Interviewer: The target is a polymerase beta nucleotidyltransferase domain-containing protein from the Patescibacteria group: MNHPLSKFQNQIDQIAKDNNITYLALFGSTARGDDNADSDVDLLVNFDKRLSLLDLIQVERNFSITFNRPVDLIPQDSLNKYVKPYIVNDLITLYDQR

The starting design is a 79-residue minibinder: MSDLEKLEKFFEKIASGDFDPSDEFLDFLIEAESKYRKDKKTIERLRKMRKEPPTLEYIKELLRIMRALYMELEEEARQ

Predicted structure:
């Protein structure tokens, strides 16, 4: 799999497995290739469990440590009619066990 | 219901797509921010959000505020 974070793929897979993630995608500036070292990494996520706020915090921190960058982890189902049109074409799949 | 339980309940609505930013939700966040974190910029941002559509940045900011409040509430509970 060739994507902007592909050197971290083993760690991505491990974090996803450890946390019941079924889908993880990169979007935003990092997906478009117009980010810098200080840009947030925007991730779209789906879990195979009821998601708690603690779960989100812990997973986001693990990705942030792995990438050495701030991460915004967004639940896929939280997207609404105002947001969906702006990210659909930018998604890069990082993990998919749906 | 404790403030931590309220925060988690609102988060579940956001995470499941049953999210409509209500005055009740934003009032809760303003009150919790005023009580636990007391960040004036965050309070002002929340007040402005009442008049804004829930765009991507709006959702990202809400989640950031909720995560910060969760961490503060957990720290308070350990004392």

What does the site look like?

Designer: The binder's first helix lies along target residues Leu51 to Leu56. Its fourth helix covers the target's Phe27, Ile57 and Ile74 and faces the acidic Asp40, Asp42, Glu60 and Asp72, while binder loops reach target Asp77, Asn80 and Tyr82. All structures and binding effects here are computed, not measured.

Interviewer: With the starting design as the reference, what does Ile59Ser do?

Designer: Predicted binding is essentially unchanged. On the binder's fourth helix, Ile59 only grazes target Ser78 and Asn80, and the small, polar serine is just as loosely placed against Ser78 and Leu79. There is probably little packing to lose.

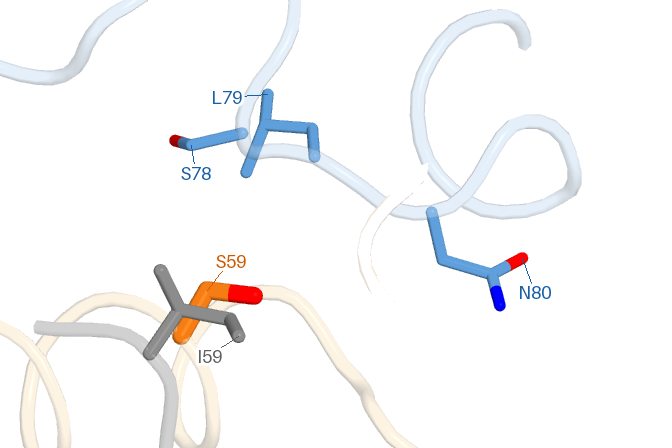
Ile59Ser, with the old side chain gray, the new one orange, and target Ser78, Leu79 and Asn80 blue. In every panel, a dashed line is a polar contact in that particular model; a bond that most other predictions lack is treated as absent in the text.

Interviewer: And Pro53Leu, in the loop before that helix?

Designer: It is predicted to be neutral. Proline and leucine both offer a nonpolar surface to target Tyr82. A backbone hydrogen bond between binder Gly17 and target Asp77 disappears without evident cost.

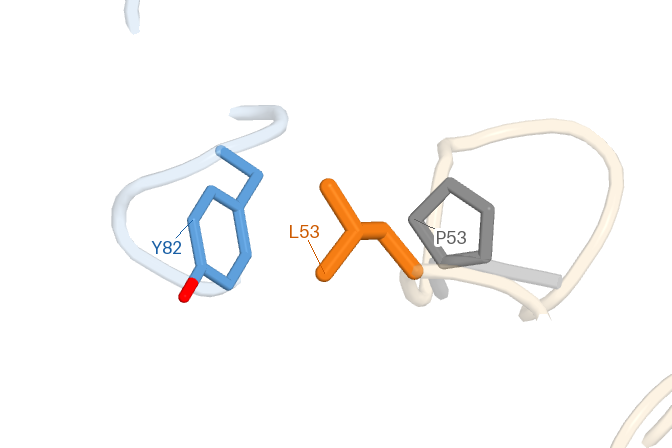
Pro53Leu beside target Tyr82.

Interviewer: What about Glu12Gln, on the first helix?

Designer: Predicted binding is improved, and this variant becomes the reference. Glu12 hardly reaches target Arg50 and Leu51, whereas Gln12 rests against Arg50 and hydrogen-bonds to the Leu51 backbone. An amide can donate a hydrogen bond where a carboxylate cannot, which may explain the gain. Elsewhere, binder Asp20 picks up a hydrogen bond to target Tyr82.

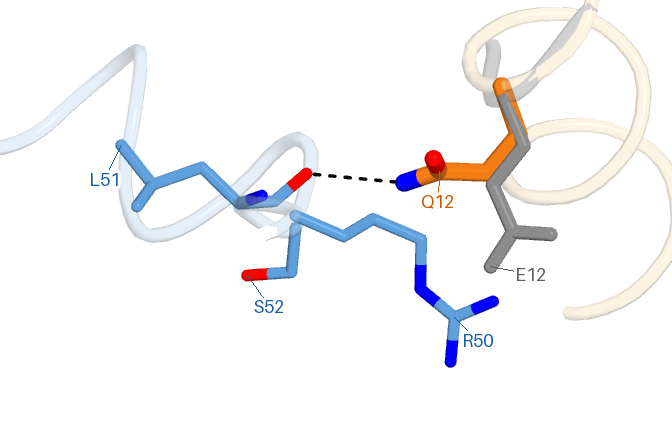
Glu12Gln with target Arg50, Leu51 and Ser52.

Interviewer: With Gln12 carried forward, how does Lys60Ile fare?

Designer: It leaves predicted binding about the same. Lys60, on the fourth helix, forms a salt bridge with target Asp42 and leans on Asp72 and Ile74. Isoleucine gives up the bridge and sits against target Phe27 and Ile74, so nonpolar contact may make up for the lost charge pair.

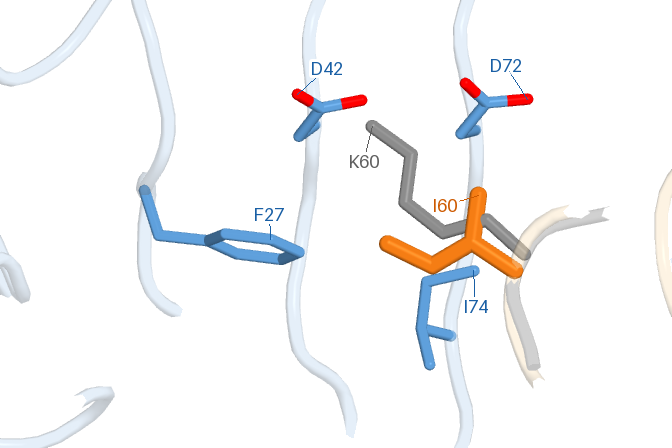
Lys60Ile among target Phe27, Asp42, Asp72 and Ile74.

Interviewer: What happens with Pro54Lys?

Designer: This loop edit is predicted to be neutral. Lysine lies against target Tyr82 as proline does, plausibly through the hydrocarbon part of its side chain, and its charge finds no partner on the target.

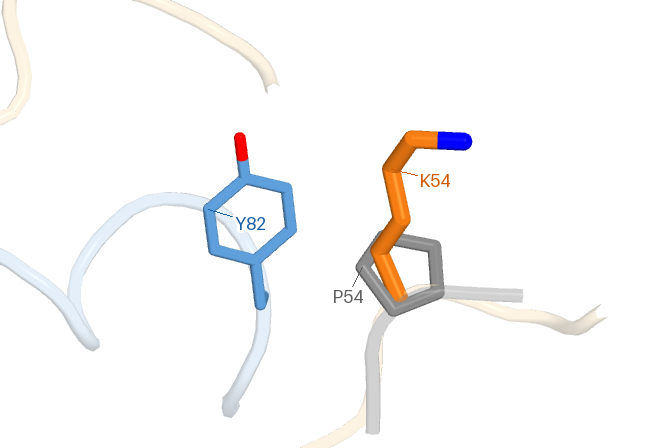
Pro54Lys next to target Tyr82.

Interviewer: Suppose Glu8His, Gln12Trp and Leu56Ile come together.

Designer: Predicted binding is reduced. Binder Glu8 contacts target Ser52 and hydrogen-bonds to the Leu53 backbone, while histidine merely brushes Leu53. Trp12 covers target Arg50 and Leu51 but lacks glutamine's backbone hydrogen bond. On the fourth helix, Ile56 keeps target Phe27 and Leu79 and trades Val83 for Ile87. The lost hydrogen bonds are a plausible cause, though no edit is isolated.

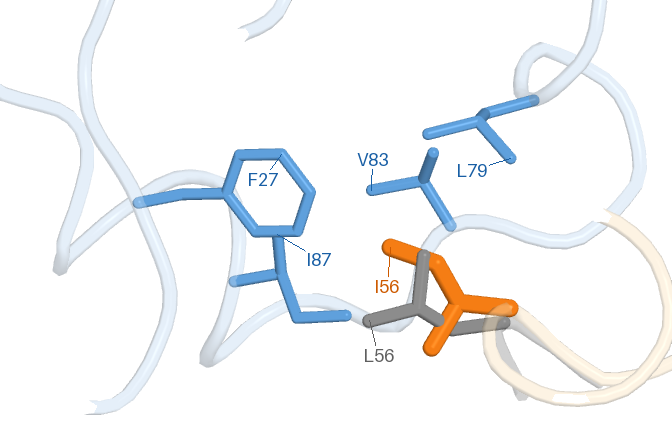
Binder Leu56Ile with target Phe27, Leu79, Val83 and Ile87.

Interviewer: How about Phe11Trp, Ile14Val and Met71Glu?

Designer: The combination is predicted to be deleterious. On the first helix, Trp11 keeps phenylalanine's contacts with target Ser52, Leu53 and Leu56, adding Pro75 and a hydrogen bond to the Leu51 backbone, while binder Ala15 loses Pro75. Val14, like isoleucine, only skims target Ser78. On the fourth helix, Glu71 exchanges methionine's contact with target Ile57 for a salt bridge to Arg61. Given those gains, the contacts don't readily explain the result.

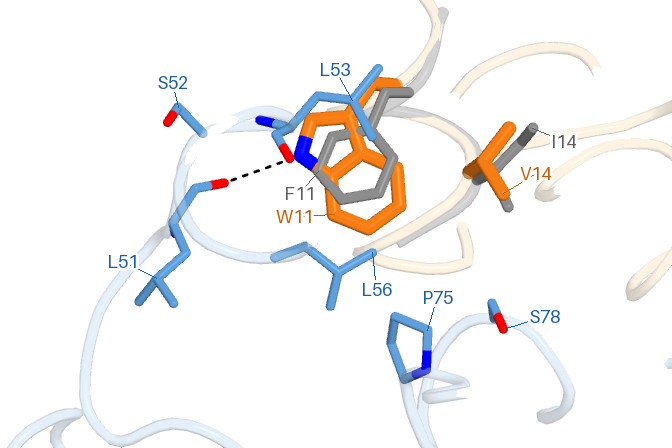
Phe11Trp and Ile14Val with target Leu51, Ser52, Leu53, Leu56, Pro75 and Ser78.

Interviewer: And Glu8Lys, Phe11Arg and Gln12Glu, all on the first helix?

Designer: Predicted binding is sharply reduced. Lys8 has no lasting contact, Arg11 retains only target Leu53, and Glu12 scarcely meets target Arg50. The hydrogen bonds to the target backbone at Leu51 and Leu53 are gone. A charge in place of an aromatic ring probably suits this leucine patch poorly, but any of the edits could contribute.

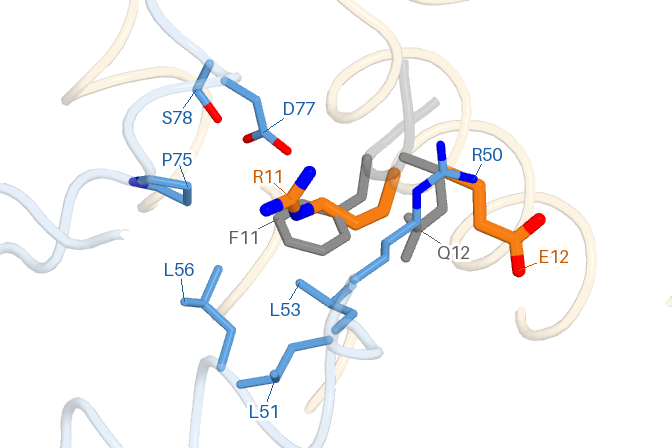
Phe11Arg and Gln12Glu near target Arg50, Leu51, Leu53, Leu56 and Pro75.

Interviewer: What does Pro54Leu do?

Designer: Predicted binding is practically unchanged. Leucine leaves proline's place against target Tyr82 and just grazes Val83, suggesting that this loop contact is dispensable.

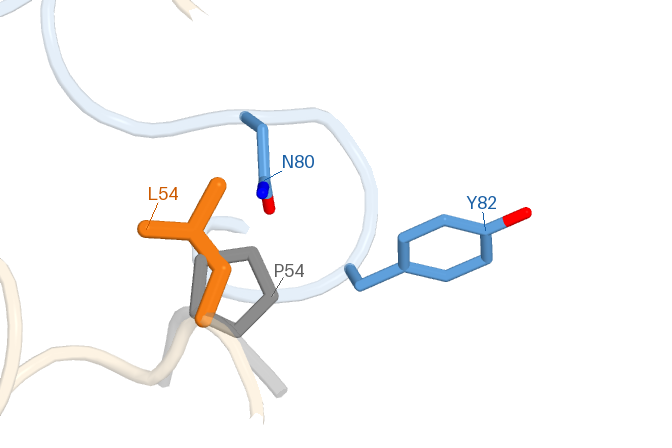
Pro54Leu with target Asn80 and Tyr82.

Interviewer: And Ile59Leu?

Designer: That is predicted to be neutral. In the current reference, Ile59 rests on target Leu79; leucine, equally large and nonpolar but differently branched, rests on Ser78. Nearby, the binder lets go of target Tyr82 and gains a hydrogen bond to Asn80, apparently an even exchange.

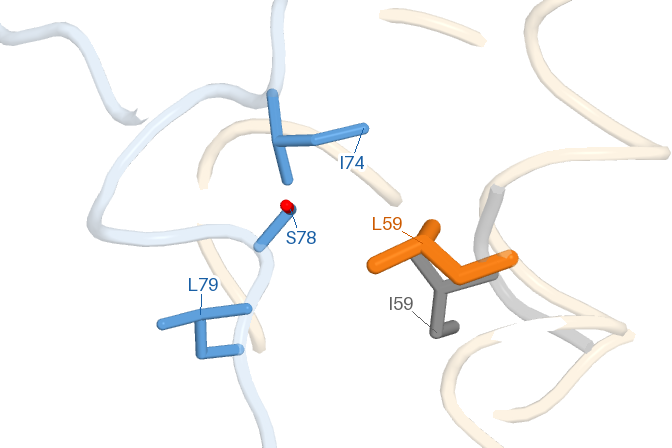
Ile59Leu beside target Ile74, Ser78 and Leu79.

Interviewer: What about Phe11Ser on its own?

Designer: It is predicted to be strongly deleterious. The phenyl ring spans target Ser52, Leu53 and Leu56, but serine reaches only Leu53, and binder Ala15 also loses target Pro75. As a single edit, this points to Phe11 as an anchor, probably because it buries hydrophobic surface that a small polar group cannot cover.

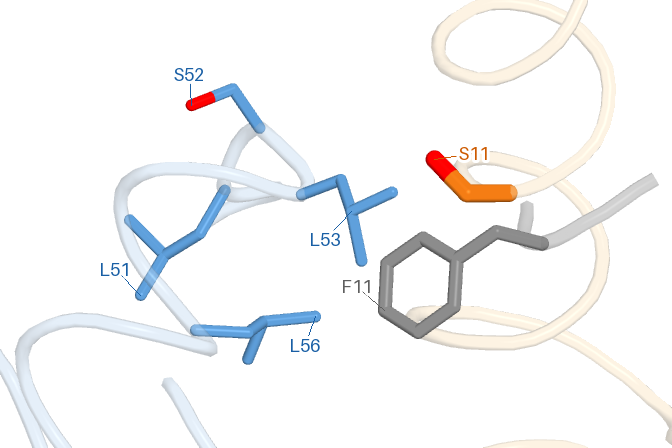
Phe11Ser facing target Leu51, Ser52, Leu53 and Leu56.

Interviewer: How do Pro54Ser, Thr55Ser and Arg67Lys fare together?

Designer: They leave predicted binding roughly unchanged. In the loop, Ser54 loses target Tyr82, and position 55 stays at the fringe of target Val83. On the fourth helix, Arg67 lies against target Ile57 and forms salt bridges with Glu60 and Asp72. Lysine keeps Ile57 and Glu60, loses Asp72, and adds target Leu56 and a hydrogen bond to the Leu73 backbone. Either long, positive side chain seems to fit.

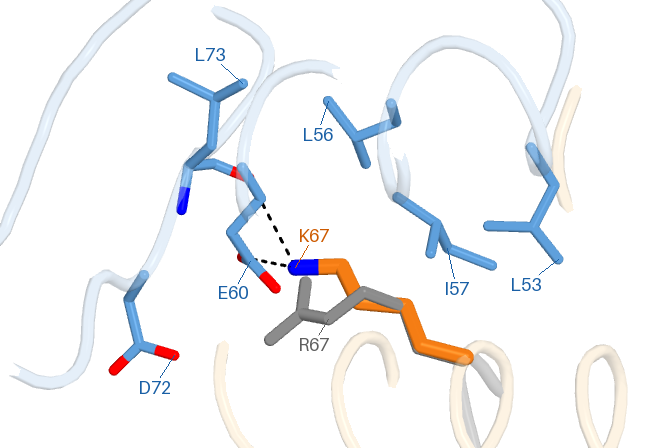
Arg67Lys among target Leu56, Ile57, Glu60, Asp72 and Leu73.

Interviewer: What is the prediction for Phe11Leu?

Designer: Predicted binding is reduced. Leucine still meets target Ser52, Leu53 and Leu56 and even adds Leu51, so the contacts alone don't account for it. The drop is smaller than with serine, suggesting that hydrophobicity helps but the size and flat shape of phenylalanine matter too.

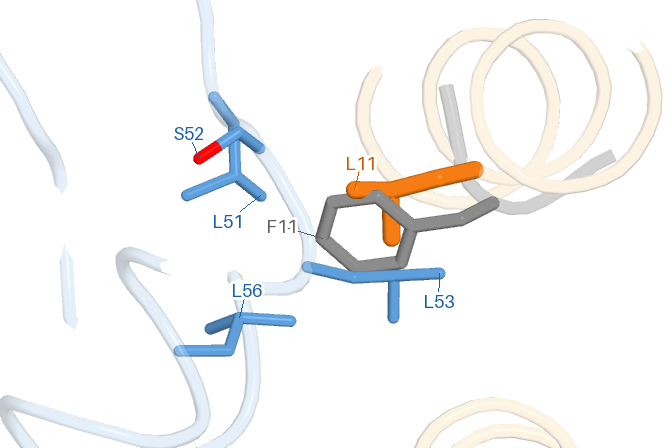
Phe11Leu against target Leu51, Ser52, Leu53 and Leu56.

Interviewer: And for Lys60Gln?

Designer: The edit is predicted to be neutral. Glutamine replaces the salt bridge to target Asp42 with a hydrogen bond and stays against Ile74. Together with the isoleucine variant, this implies that binder position 60 needs no charge; contact with Ile74 is what they all share.

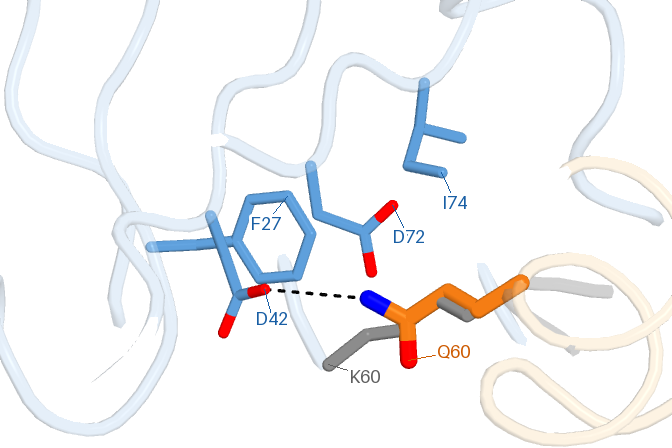
Lys60Gln with target Phe27, Asp42, Asp72 and Ile74.

Interviewer: What happens with Ala15Leu, Ile59His and Arg67Lys?

Designer: This variant is predicted to be beneficial and becomes the reference. On the first helix, Leu15 keeps alanine's contact with target Pro75 and extends to Leu51. His59 leaves target Leu79 to lie against Ser78 and Val83, hydrogen-bonding to Ser78. Lys67 again holds target Ile57 and Glu60, adds Leu56 and gives up Asp72. Since Lys67 also appears in a neutral variant, the added reach at 15 or the hydrogen bond at 59 may matter more, but none is tested alone.

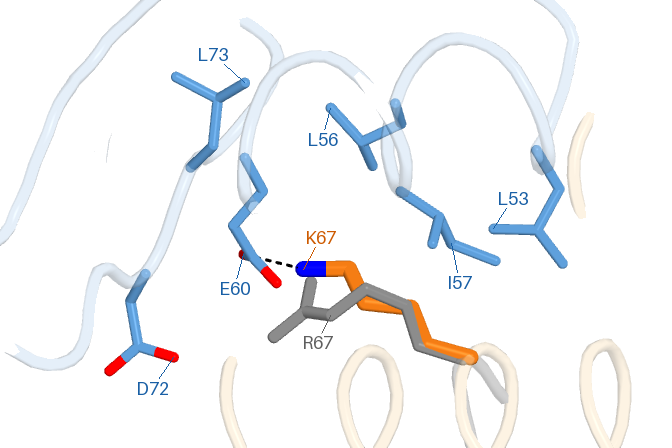
Arg67Lys with target Leu53, Leu56, Ile57, Glu60 and Asp72.

Interviewer: Carrying those edits forward, what do Arg64Tyr, Tyr70Leu and Met71Trp do?

Designer: With these fourth-helix edits, predicted binding is greatly reduced. Arg64 forms salt bridges with target Asp40 and Asp72, whereas tyrosine finds no stable partner. Leu70 keeps the contacts with target Leu53, Leu54 and Ile57, and Trp71 shifts from Ile57 to Arg61. Losing the charge opposite the aspartates is a likely cause, even though binder Lys67 picks up Asp72, but the other edits may share the blame.

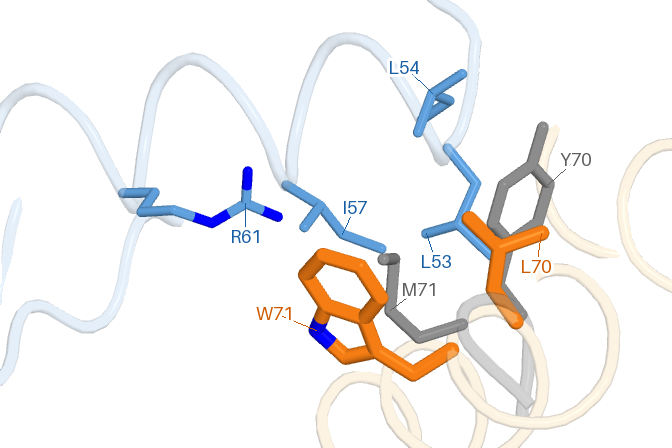
Tyr70Leu and Met71Trp with target Leu53, Leu54, Ile57 and Arg61.

Interviewer: How about Phe19Asn, Lys60Arg and Met71Phe?

Designer: Together they are predicted to be deleterious. In the loop after the first helix, Phe19 hydrogen-bonds through its backbone to target Asn80, and asparagine loses that link. Arg60 keeps target Asp42 and Ile74 and adds a salt bridge to Asp72. Phe71 leaves target Ile57 for Arg61. Every replacement of Met71 makes that move and accompanies reduced predicted binding, though always alongside other edits.

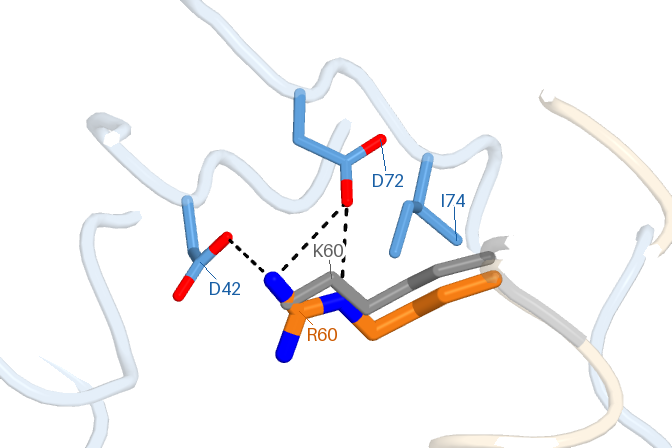
Lys60Arg near target Asp42, Asp72 and Ile74.

Interviewer: And Ile14Val, Leu63Phe and Lys67Leu?

Designer: Predicted binding is reduced. Val14 stays against target Ser78, as isoleucine does. On the fourth helix, Leu63 only brushes target Pro75, while phenylalanine reaches Leu56, Ile74, Pro75 and Ser78. Leu67 keeps target Ile57 but loses Leu56 and the Glu60 salt bridge. That loss may outweigh the new packing, or the larger ring may crowd the interface.

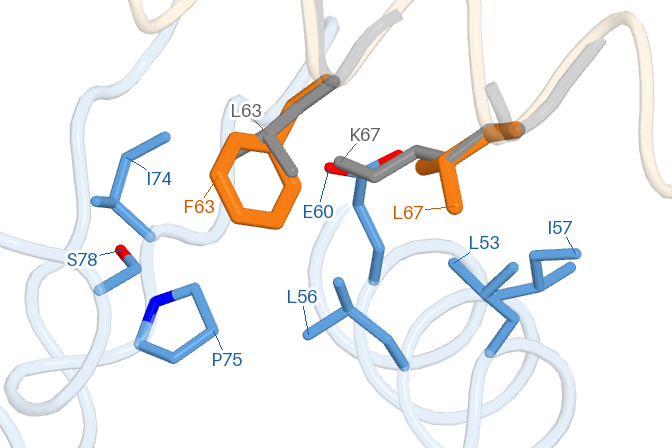
Lys67Leu and Leu63Phe among target Leu56, Ile57, Glu60, Ile74, Pro75 and Ser78.

Interviewer: Which design comes out best overall?

Designer: The reference carrying Glu12Gln, Ala15Leu, Ile59His and Arg67Lys. Its predicted binding is improved over the start, and its interface is modelled with confidence.

Its sequence is: MSDLEKLEKFFQKILSGDFDPSDEFLDFLIEAESKYRKDKKTIERLRKMRKEPPTLEYHKELLRIMKALYMELEEEARQ

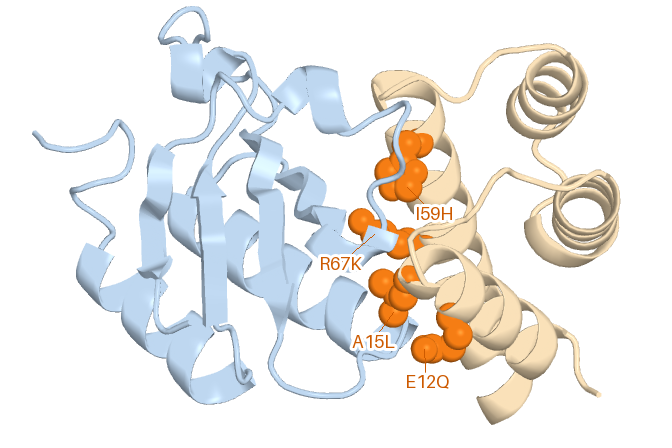
The final complex, with the target pale blue, the binder pale orange, and side chains that differ from the start as orange spheres.

Interviewer: So what does this target want from a binder?

Designer: On the first helix, the predictions favor phenylalanine at 11 against target Leu51, Leu53 and Leu56, and glutamine at 12 hydrogen-bonding to the target backbone. Single edits support both. Combined edits suggest keeping Glu8 for its own bond to that backbone, and leucine at 15 to reach target Leu51 and Pro75.

On the fourth helix, again from combined edits, they favor arginine at 64 opposite target Asp40 and Asp72, lysine or arginine at 67 opposite target Glu60, methionine at 71 on target Ile57, and histidine at 59 by target Ser78. Binder positions 53, 54 and 60 are tolerant, and position 59 accepts serine or leucine in place of isoleucine.

Above all, the predictions argue against a small polar residue at 11, and more tentatively against a charge there, removing the positive charges at 64 and 67, or putting acidic or aromatic residues at 71. Extra contacts from a bulkier side chain do not by themselves mean better predicted binding.